The starting design was an antibody Fv modelled against a putative quinol monooxygenase from Klebsiella. Every structure and binding outcome described here was computed, not measured.

Target sequence: MNINIVVFIYPEESFFDEMIFLFKKLKHQTDKEDGCLQFDVYLHEEKFILIEKWENQQSIDTHMSKDYTQNFIGDTKPHIIKTEVYRLKGL

Starting design: VH: EVQLVESGGGLVQPGGSLRLSCAASGFKKGVYYDHWVRQAPGKGLEWVAEFFSHRNKAYYADSVKGRFTISADTSKNTAYLQMNSLRAEDTAVYYCARQVFYIGDDTNDWETWYWGQGTLVTVSS VL: DIQMTQSPSSLSASVGDRVTITCRASQSIYYNLAWYQQKPGKAPKLLIYSADRLKSGVPSRFSGSRSGTDFTLTISSLQPEDFATYYCQQLRYYPFTFGQGTKVEIK

The two are predicted to dock like this:
Amino acid sequence: MNINIVVFIYPEESFFDEMIFLFKKLKHQTDKEDGCLQFDVYLHEEKFILIEKWENQQSIDTHMSKDYTQNFIGDTKPHIIKTEVYRLKGL
Amino acid sequence: EVQLVESGGGLVQPGGSLRLSCAASGFKKGVYYDHWVRQAPGKGLEWVAEFFSHRNKAYYADSVKGRFTISADTSKNTAYLQMNSLRAEDTAVYYCARQVFYIGDDTNDWETWYWGQGTLVTVSS
Amino acid sequence: DIQMTQSPSSLSASVGDRVTITCRASQSIYYNLAWYQQKPGKAPKLLIYSADRLKSGVPSRFSGSRSGTDFTLTISSLQPEDFATYYCQQLRYYPFTFGQGTKVEIK
């Protein structure tokens, strides 16, 4: 069963442009992952919105273990106002 | 089953040294930040140190900086707190805690904290 | 260092009461605040992370909120198992300081 996730990320204003750069790098690497069916990053006002689809939980676990994912979290954590993660149910 | 187990506490004289261990088991993949937090008898919680093993970065409270060193052995799933030049005010229950950022199972929890049950360090003549 | 001024230091309440505990940060910490429950002789237990996100498995009578540098933990209807000490912790700037704690006692 495919897994659908939406993520809302609110960076501090001064970090917004750097966040764009970091998300472009993350998307480039994440799109190459075997179990990644969708990884799209959008802007809306003061936040980024990630629309993600994964084959299974193992695919997400693999993504979270990647050096580039670990580096992204380490680089961004000090500059994030708020993160919201929702695992979605399909109708 | 996720578990953290502290060990290495005990009685030590002022100026002495002690090494605490925090053995982790059952953790899935994710981004981990390992912490030590202490609680003096009858007192509140005090943050002591953080370690981010992916980048080998450590941070310390001013009260322990230069005396305590946090480290990890990823092959043993164990974190350590080396405590040198111990003082009476270091007497406390020491907890290890793991802050995990993870998109897992059925939950919407981006951030979770796991705690051990603590180990008592007594610094006394 | 960020001071976390937690109030009250203690309160007495009856089962069924609405309980409110506050923490004030000495400067902006965004939403980087956690609330913990601690019972005597036990490790802290996470209730709320990111100021207002309820941890899975924690009863829905617990909630958190933020207004600027003021943070509130609310228990909508106190239960017998909720008598404990509660702590906030800011997680924005090193060192990651705790509030002094709030002891919730049976009236």
């Amino acid at each position: 069963m495919n897994i659908n996730i939406v993520v809302f990320i609110y960076p501090e204003e001064s970090f917004f442009d750097e966040m764009i750069f970091l998300f472009k790098k993350l998307k480039h690497q994440t799109d190459k992952e075997d179990g990644c069916l969708q990884f799209d990053v959008y802007l809306h006002e003061e936040k980024f919105i990630l629309i993600e689809k994964w084959e299974n939980q193992q695919s997400i676990d693999t993504h979270m273990s990647k050096d580039y994912t670990q580096n992204f979290i380490g680089d961004t954590k000090p500059h994030i106002i708020k993160t919201e993660v929702y695992r979605l149910k399909g109708l | 089953e996720v578990q953290l187990v502290e060990s290495g506490g005990g009685l030590v004289q002022p100026g002495g040294s002690l090494r605490l261990s925090c053995a982790a088991s059952g953790f899935k993949k994710g981004v981990y930040y390992d912490h030590w937090v202490r609680q003096a008898p009858g007192k509140g919680l005090e943050w002591v140190a953080e370690f981010f093993s992916h980048r080998n970065k450590a941070y310390y409270a001013d009260s322990v900086k230069g005396r305590f060193t946090i480290s990890a052995d990823t092959s043993k799933n164990t974190a350590y707190l080396q405590m040198n030049s111990l003082r009476a005010e270091d007497t406390a229950v020491y907890y290890c805690a793991r802050q995990v950022f993870y998109i897992g199972d059925d939950t919407n929890d981006w951030e979770t904290w796991y705690w051990g049950q603590g180990t008592l360090v007594t610094v006394s003549s | 260092d960020i001071q976390m001024t937690q109030s009250p230091s203690s309160l007495s309440a009856s089962v069924g009461d609405r309980v409110t505990i506050t923490c004030r940060a000495s400067q902006s910490i965004y939403y980087n605040l956690a609330w913990y429950q601690q019972k005597p002789g036990k490790a802290p237990k996470l209730l709320i992370y990111s100021a207002d996100r309820l941890k899975s498995g924690v009863p829905s009578r617990f909630s958190g909120s933020r207004s600027g540098t003021d943070f509130t933990l609310t228990i909508s209807s106190l239960q017998p198992e909720d008598f404990a000490t509660y702590y906030c912790q800011q997680l924005r700037y090193y060192p990651f300081t705790f509030g002094q704690g709030t002891k919730v006692e049976i009236k």

Residues are numbered sequentially along each chain. The first two heavy-chain binding loops lay along the target's helical face, from Asp61 to Lys77. The third spanned helix and strand, with heavy-chain Trp110 against the target's Met64, Ile73, Thr83 and Val85. The light chain met the target's Glu12 and the stretch from Pro78 to Tyr86.

## Variant 1: heavy-chain Lys28Thr

The Lys28Thr variant seemed, in the prediction, to bind more strongly than the starting design, and was carried forward. Neither residue at this first-loop position touched the target consistently, so the contacts did not explain the gain.

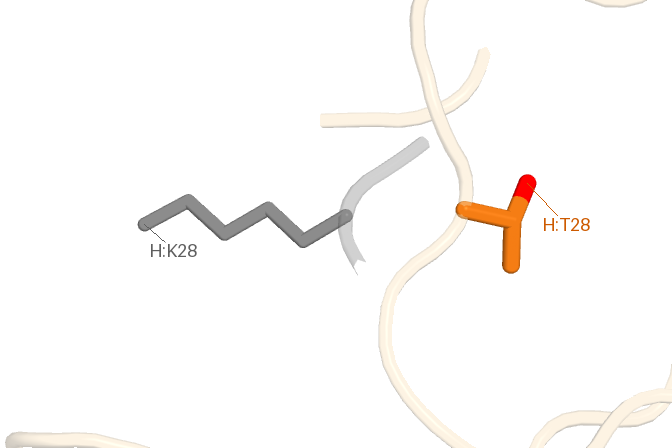
Heavy-chain Lys28Thr, with the old side chain gray and the new one orange; target residues, blue elsewhere, are too distant to appear. These views use one predicted model apiece and draw its polar contacts as dashes; the description keeps to bonds found in a majority of the models.

## Variant 2: heavy-chain Arg55Ile

Arg55Ile made the predicted hold much looser than that of the best design so far. The second-loop arginine had hydrogen-bonded to the target's Asn71 and formed a salt bridge with its Asp75. Isoleucine kept no lasting contact, probably being too short and nonpolar for this patch.

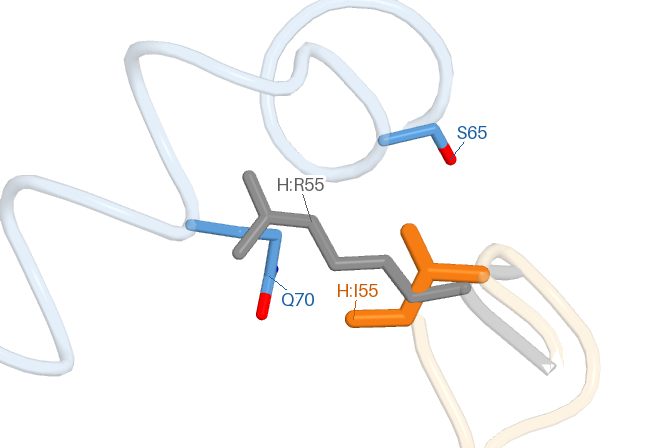
Heavy-chain Arg55Ile near the target's Ser65 and Gln70, with the old binder laid onto the new pose.

## Variant 3: heavy-chain Gly104Leu + light-chain Tyr30Gly + Tyr31Leu

This variant's computed affinity probably sank far below the best design so far, and it could not be placed reliably on the target. Previously, the backbone of Gly104 had hydrogen-bonded to the target's Arg87, and the two tyrosines had together engaged its Glu12, Ile81 and Lys82. Losing both rings may have mattered, but no substitution could be singled out.

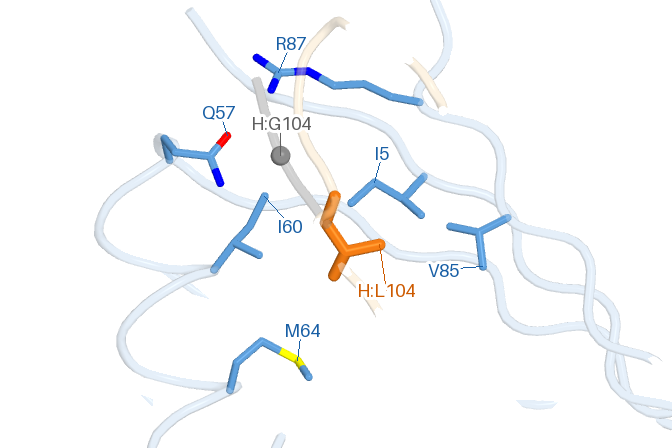
Heavy-chain Gly104Leu with the target's Gln57, Val85, Arg87 and neighbours.

## Variant 4: heavy-chain Val31Ala

Taking on Val31Ala brought a predicted loss of binding relative to the best design so far. Valine had rested against the target's helical Gln70 and Ile73, whereas alanine reached only Ile73. The smaller side chain likely left this spot underfilled.

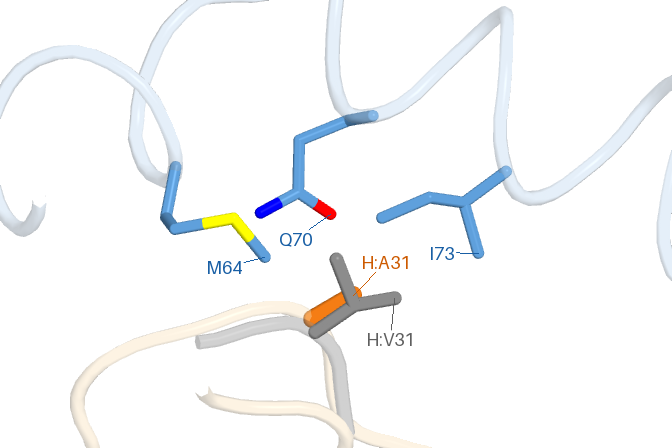
Heavy-chain Val31Ala with the target's Met64, Gln70 and Ile73.

## Variant 5: light-chain Asp52Gly

In the model, Asp52Gly looked like neither a better nor a worse binder than the best design so far, and was not kept. The second-loop aspartate's salt bridge to the target's Lys82 vanished, while other contacts came and went. That charge pair was apparently dispensable or compensated elsewhere.

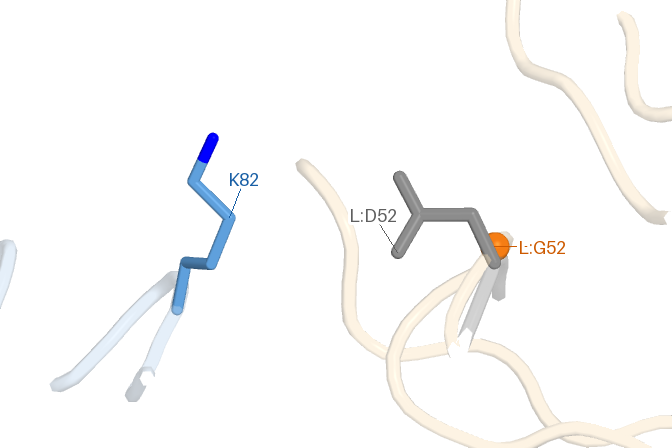
Light-chain Asp52Gly with the target's Lys82.

## Variant 6: heavy-chain Tyr33Phe

Put simply, Tyr33Phe was predicted to make the binder stick more tightly, and it joined the best design so far. Tyrosine had lain against the target's Lys77, and phenylalanine reached Ile73 as well. Removing the hydroxyl may have suited this partly nonpolar spot.

Heavy-chain Glu50 also gained a salt bridge to the target's Lys77, and light-chain Asn32 a hydrogen bond to its Ile80 backbone, although some other contacts lapsed.

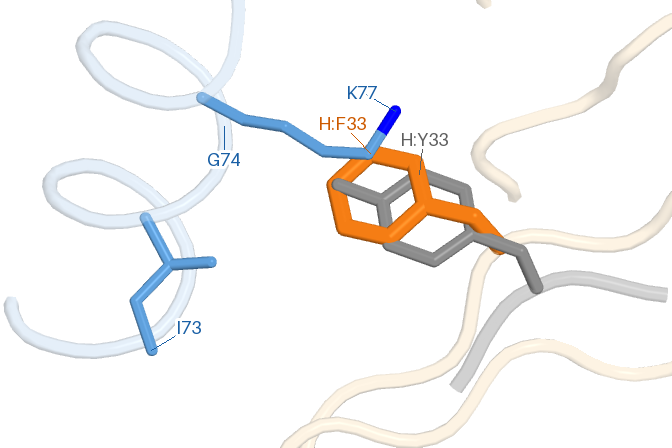
Heavy-chain Tyr33Phe with the target's Ile73, Gly74 and Lys77.

## Variant 7: heavy-chain Arg55Lys

The Arg55Lys variant seemed, by computation, to bind about as strongly as the best design so far, so arginine stayed. Lysine lost the hydrogen bond to the target's Asn71 but still touched it and kept the salt bridge with Asp75. Set beside isoleucine, this suggested that a long, positive side chain was what counted.

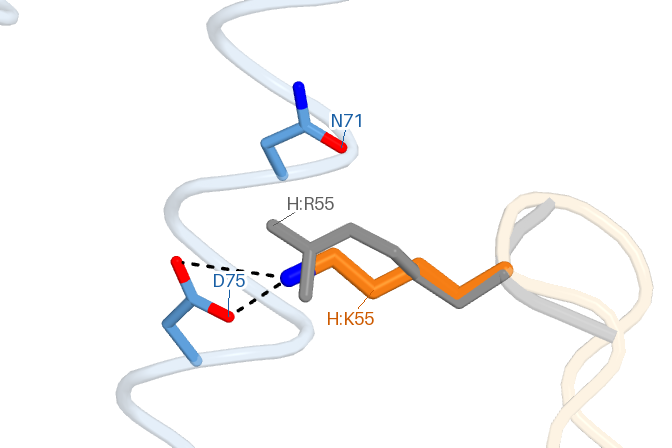
Heavy-chain Arg55Lys with the target's Asn71 and Asp75.

## Variant 8: heavy-chain Phe101Arg + light-chain Tyr30Asp + Arg92Tyr

These substitutions left the predicted hold far looser than in the best design so far, with no trustworthy binding arrangement. Phe101 had leaned on the target's Lys77 and Tyr30 on its Ile81, while Arg92 had paired with its Glu12 and hydrogen-bonded to its Pro78 backbone. Placing arginine near lysine and removing a salt bridge were both plausible costs, but were not tested separately.

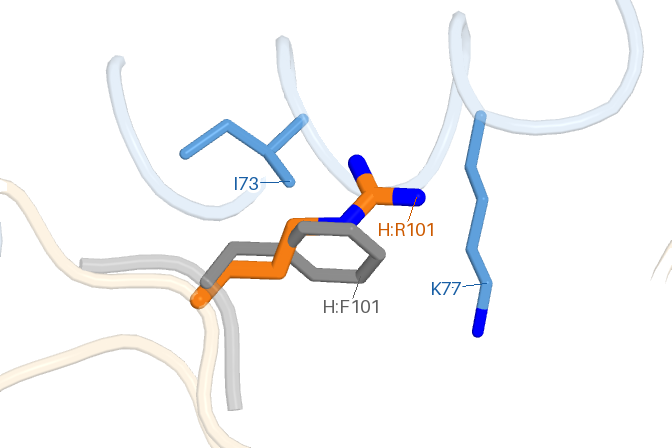
Heavy-chain Phe101Arg with the target's Ile73 and Lys77.

## Variant 9: heavy-chain Val31Gln

The modelled affinity of Val31Gln probably fell well below the best design so far. Glutamine still touched the target's Gln70 and Ile73, but heavy-chain Gly30 lost its backbone hydrogen bond to Gln70, and heavy-chain Phe33 lost Ile73. New contacts elsewhere did not compensate. Together with alanine, this pointed to a snug site suited to valine's size and nonpolar character.

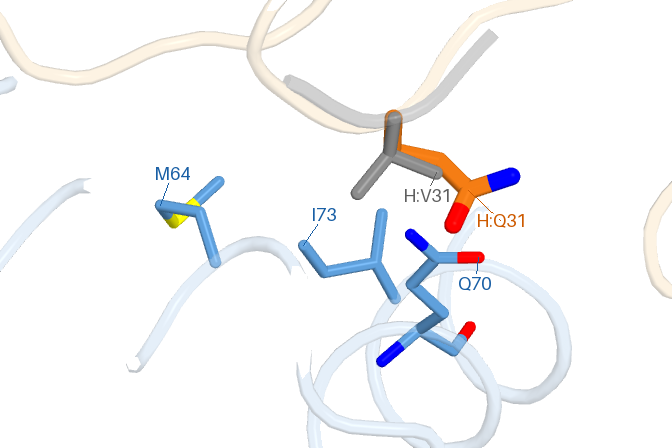
Heavy-chain Val31Gln with the target's Met64, Gln70 and Ile73.

## Variant 10: light-chain Asn32Glu

Adding Asn32Glu to the best design so far resulted in a computed loss of binding. The first-loop asparagine had hydrogen-bonded to the target's Ile80 backbone and touched Ile81, while glutamate only grazed them. A carboxylate normally cannot donate a hydrogen bond as an amide can, which may explain the decline.

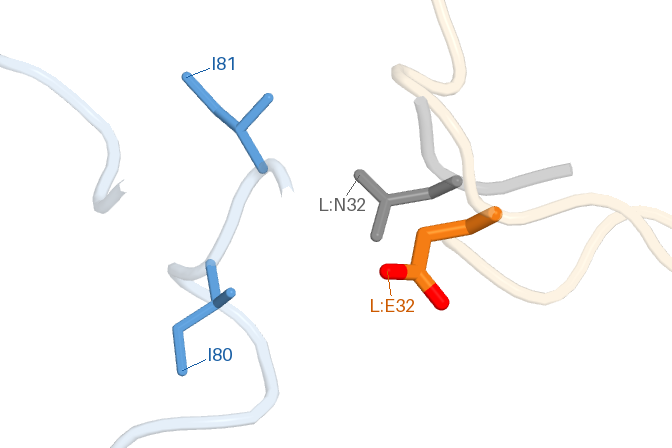
Light-chain Asn32Glu with the target's Ile80 and Ile81.

## Variant 11: heavy-chain Lys29Asn + Ile103Thr + light-chain Phe96Val

This variant looked like a much worse binder than the best design so far in the prediction. Position 29 traded a salt bridge with the target's Asp61 for a hydrogen bond. Thr103 kept the backbone bond to the target's Gln57 but lost isoleucine's nonpolar contacts with Ile60 and Val85, and position 96 lost a faint touch on its Lys77. The missing nonpolar contacts were a plausible, unproven cause.

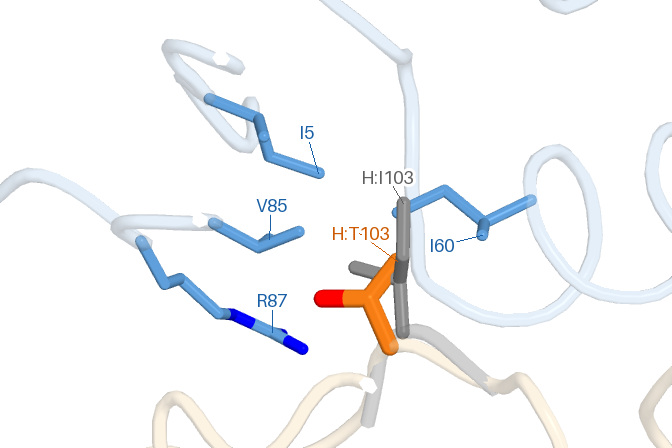
Heavy-chain Ile103Thr with the target's Ile5, Ile60, Val85 and Arg87.

## Variant 12: heavy-chain Phe52Ser

Phe52Ser was expected to make the binder stick far less tightly than the best design so far. The second-loop ring had covered the target's Gly74, and serine made no persistent contact. Heavy-chain His54 also lost the target's Asp67 and Asn71. Glycine leaves a helix surface open, and a broad ring probably filled that space while steadying its neighbours.

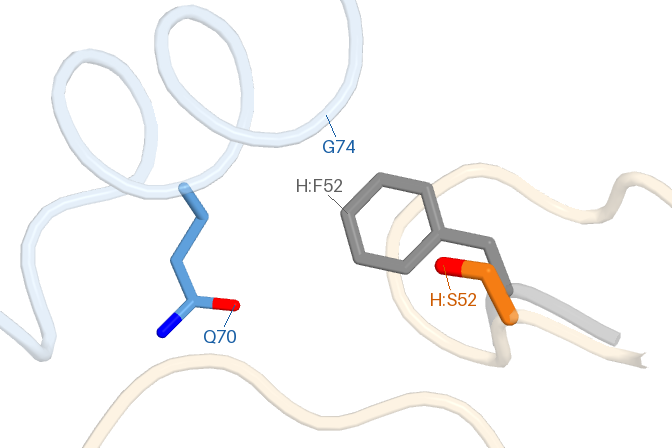
Heavy-chain Phe52Ser with the target's Gln70 and Gly74.

## Variant 13: heavy-chain His54Glu

The His54Glu variant appeared in the model to bind less strongly than the best design so far. Histidine had touched the target's Asp67 and Gln70 and hydrogen-bonded to Asn71, whereas glutamate retained only Gln70. Its negative charge was likely unwelcome near Asp67.

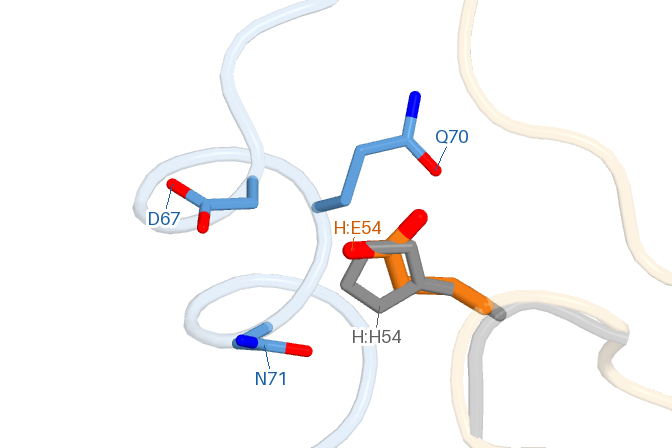
Heavy-chain His54Glu with the target's Asp67, Gln70 and Asn71.

## Variant 14: heavy-chain Lys29Val + Phe52Trp + Asp105Pro

This combination tightened the predicted hold and became the best design so far. Tryptophan extended the ring's coverage from the target's Gly74 to Asp75. Val29 stayed against the target's Asp61 without the salt bridge. Pro105 stayed against its Gln57, giving up a backbone hydrogen bond there and a salt bridge to Arg87.

The larger ring may have helped, and proline may have stiffened the third loop, but the credit could not be divided.

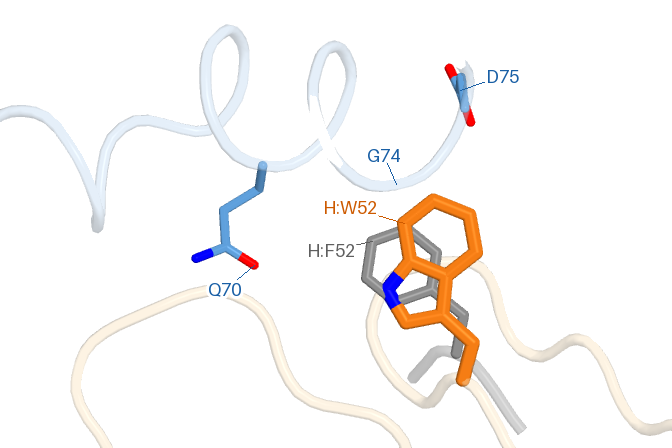
Heavy-chain Phe52Trp with the target's Gln70, Gly74 and Asp75.

## Variant 15: heavy-chain Gly104Asp

The computed affinity of Gly104Asp probably dropped below the best design so far. The backbone hydrogen bond to the target's Arg87 survived, but no salt bridge formed. Heavy-chain Asn108 lost the target's Val85, and light-chain Asn32 its bond to Ile80, despite gains elsewhere. Glycine may allow a loop shape that larger residues disturb.

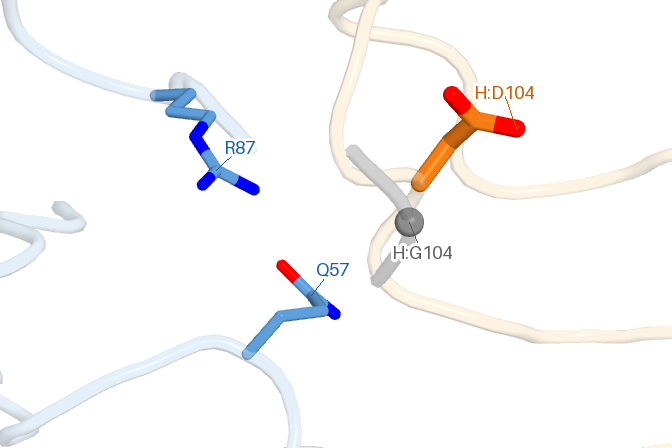
Heavy-chain Gly104Asp with the target's Gln57 and Arg87.

## Variant 16: heavy-chain Pro105Gln + Asn108Phe + light-chain Asn32Phe

Taking on these substitutions meant a large predicted loss of binding against the best design so far. Gln105 added a backbone hydrogen bond to the target's Gln57 and a contact with Arg87. Phe108 touched only Arg87, losing asparagine's bond to that residue's backbone and its contacts with Val85 and Tyr86. Phe32 touched the target's Ile80 without hydrogen bonding. Losing both amides may have been costly, though neither change was isolated.

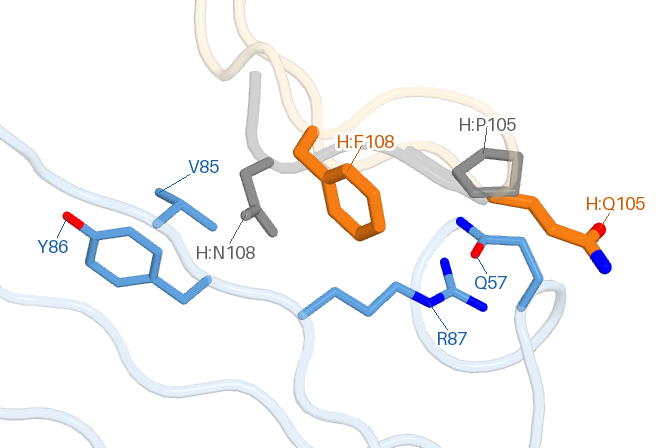
Heavy-chain Asn108Phe and Pro105Gln with the target's Gln57, Val85, Tyr86 and Arg87.

## The final design and its interface

The best design overall was variant 14, carrying heavy-chain Lys28Thr + Lys29Val + Tyr33Phe + Phe52Trp + Asp105Pro. It had a confidently modelled interface and was predicted to bind far better than the start.

Final design: VH: EVQLVESGGGLVQPGGSLRLSCAASGFTVGVYFDHWVRQAPGKGLEWVAEFWSHRNKAYYADSVKGRFTISADTSKNTAYLQMNSLRAEDTAVYYCARQVFYIGPDTNDWETWYWGQGTLVTVSS VL: DIQMTQSPSSLSASVGDRVTITCRASQSIYYNLAWYQQKPGKAPKLLIYSADRLKSGVPSRFSGSRSGTDFTLTISSLQPEDFATYYCQQLRYYPFTFGQGTKVEIK

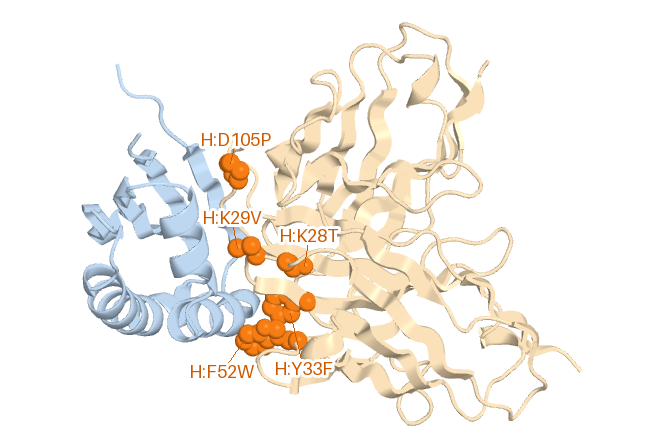
The final complex, with the target pale blue, the binder pale orange and the changed side chains as orange spheres.

Along the target's helical face, the predictions favored a fitted heavy chain: valine at 31 against Gln70 and Ile73, phenylalanine at 33 beside Lys77, and a large aromatic at 52 over Gly74. They also favored histidine at 54 near Asp67 and Asn71, and arginine or lysine at 55 for Asp75.

Toward the strand, the favored design kept heavy-chain Ile103 and Trp110 on nonpolar target residues around Val85, with glycine at 104. Heavy-chain Asn108 and light-chain Asn32 bonded to the target's backbone, and light-chain Arg92 paired with its Glu12. Of these, only Gly104 and Asn32 were tested alone.

The predictions disfavored shrinking heavy-chain 31 or 52, glutamine at 31 and isoleucine at 55. They also disfavored acidic residues at heavy-chain 54 or 104 and light-chain 32. Shape and well-placed hydrogen bonds appeared to matter more than preserving every salt bridge.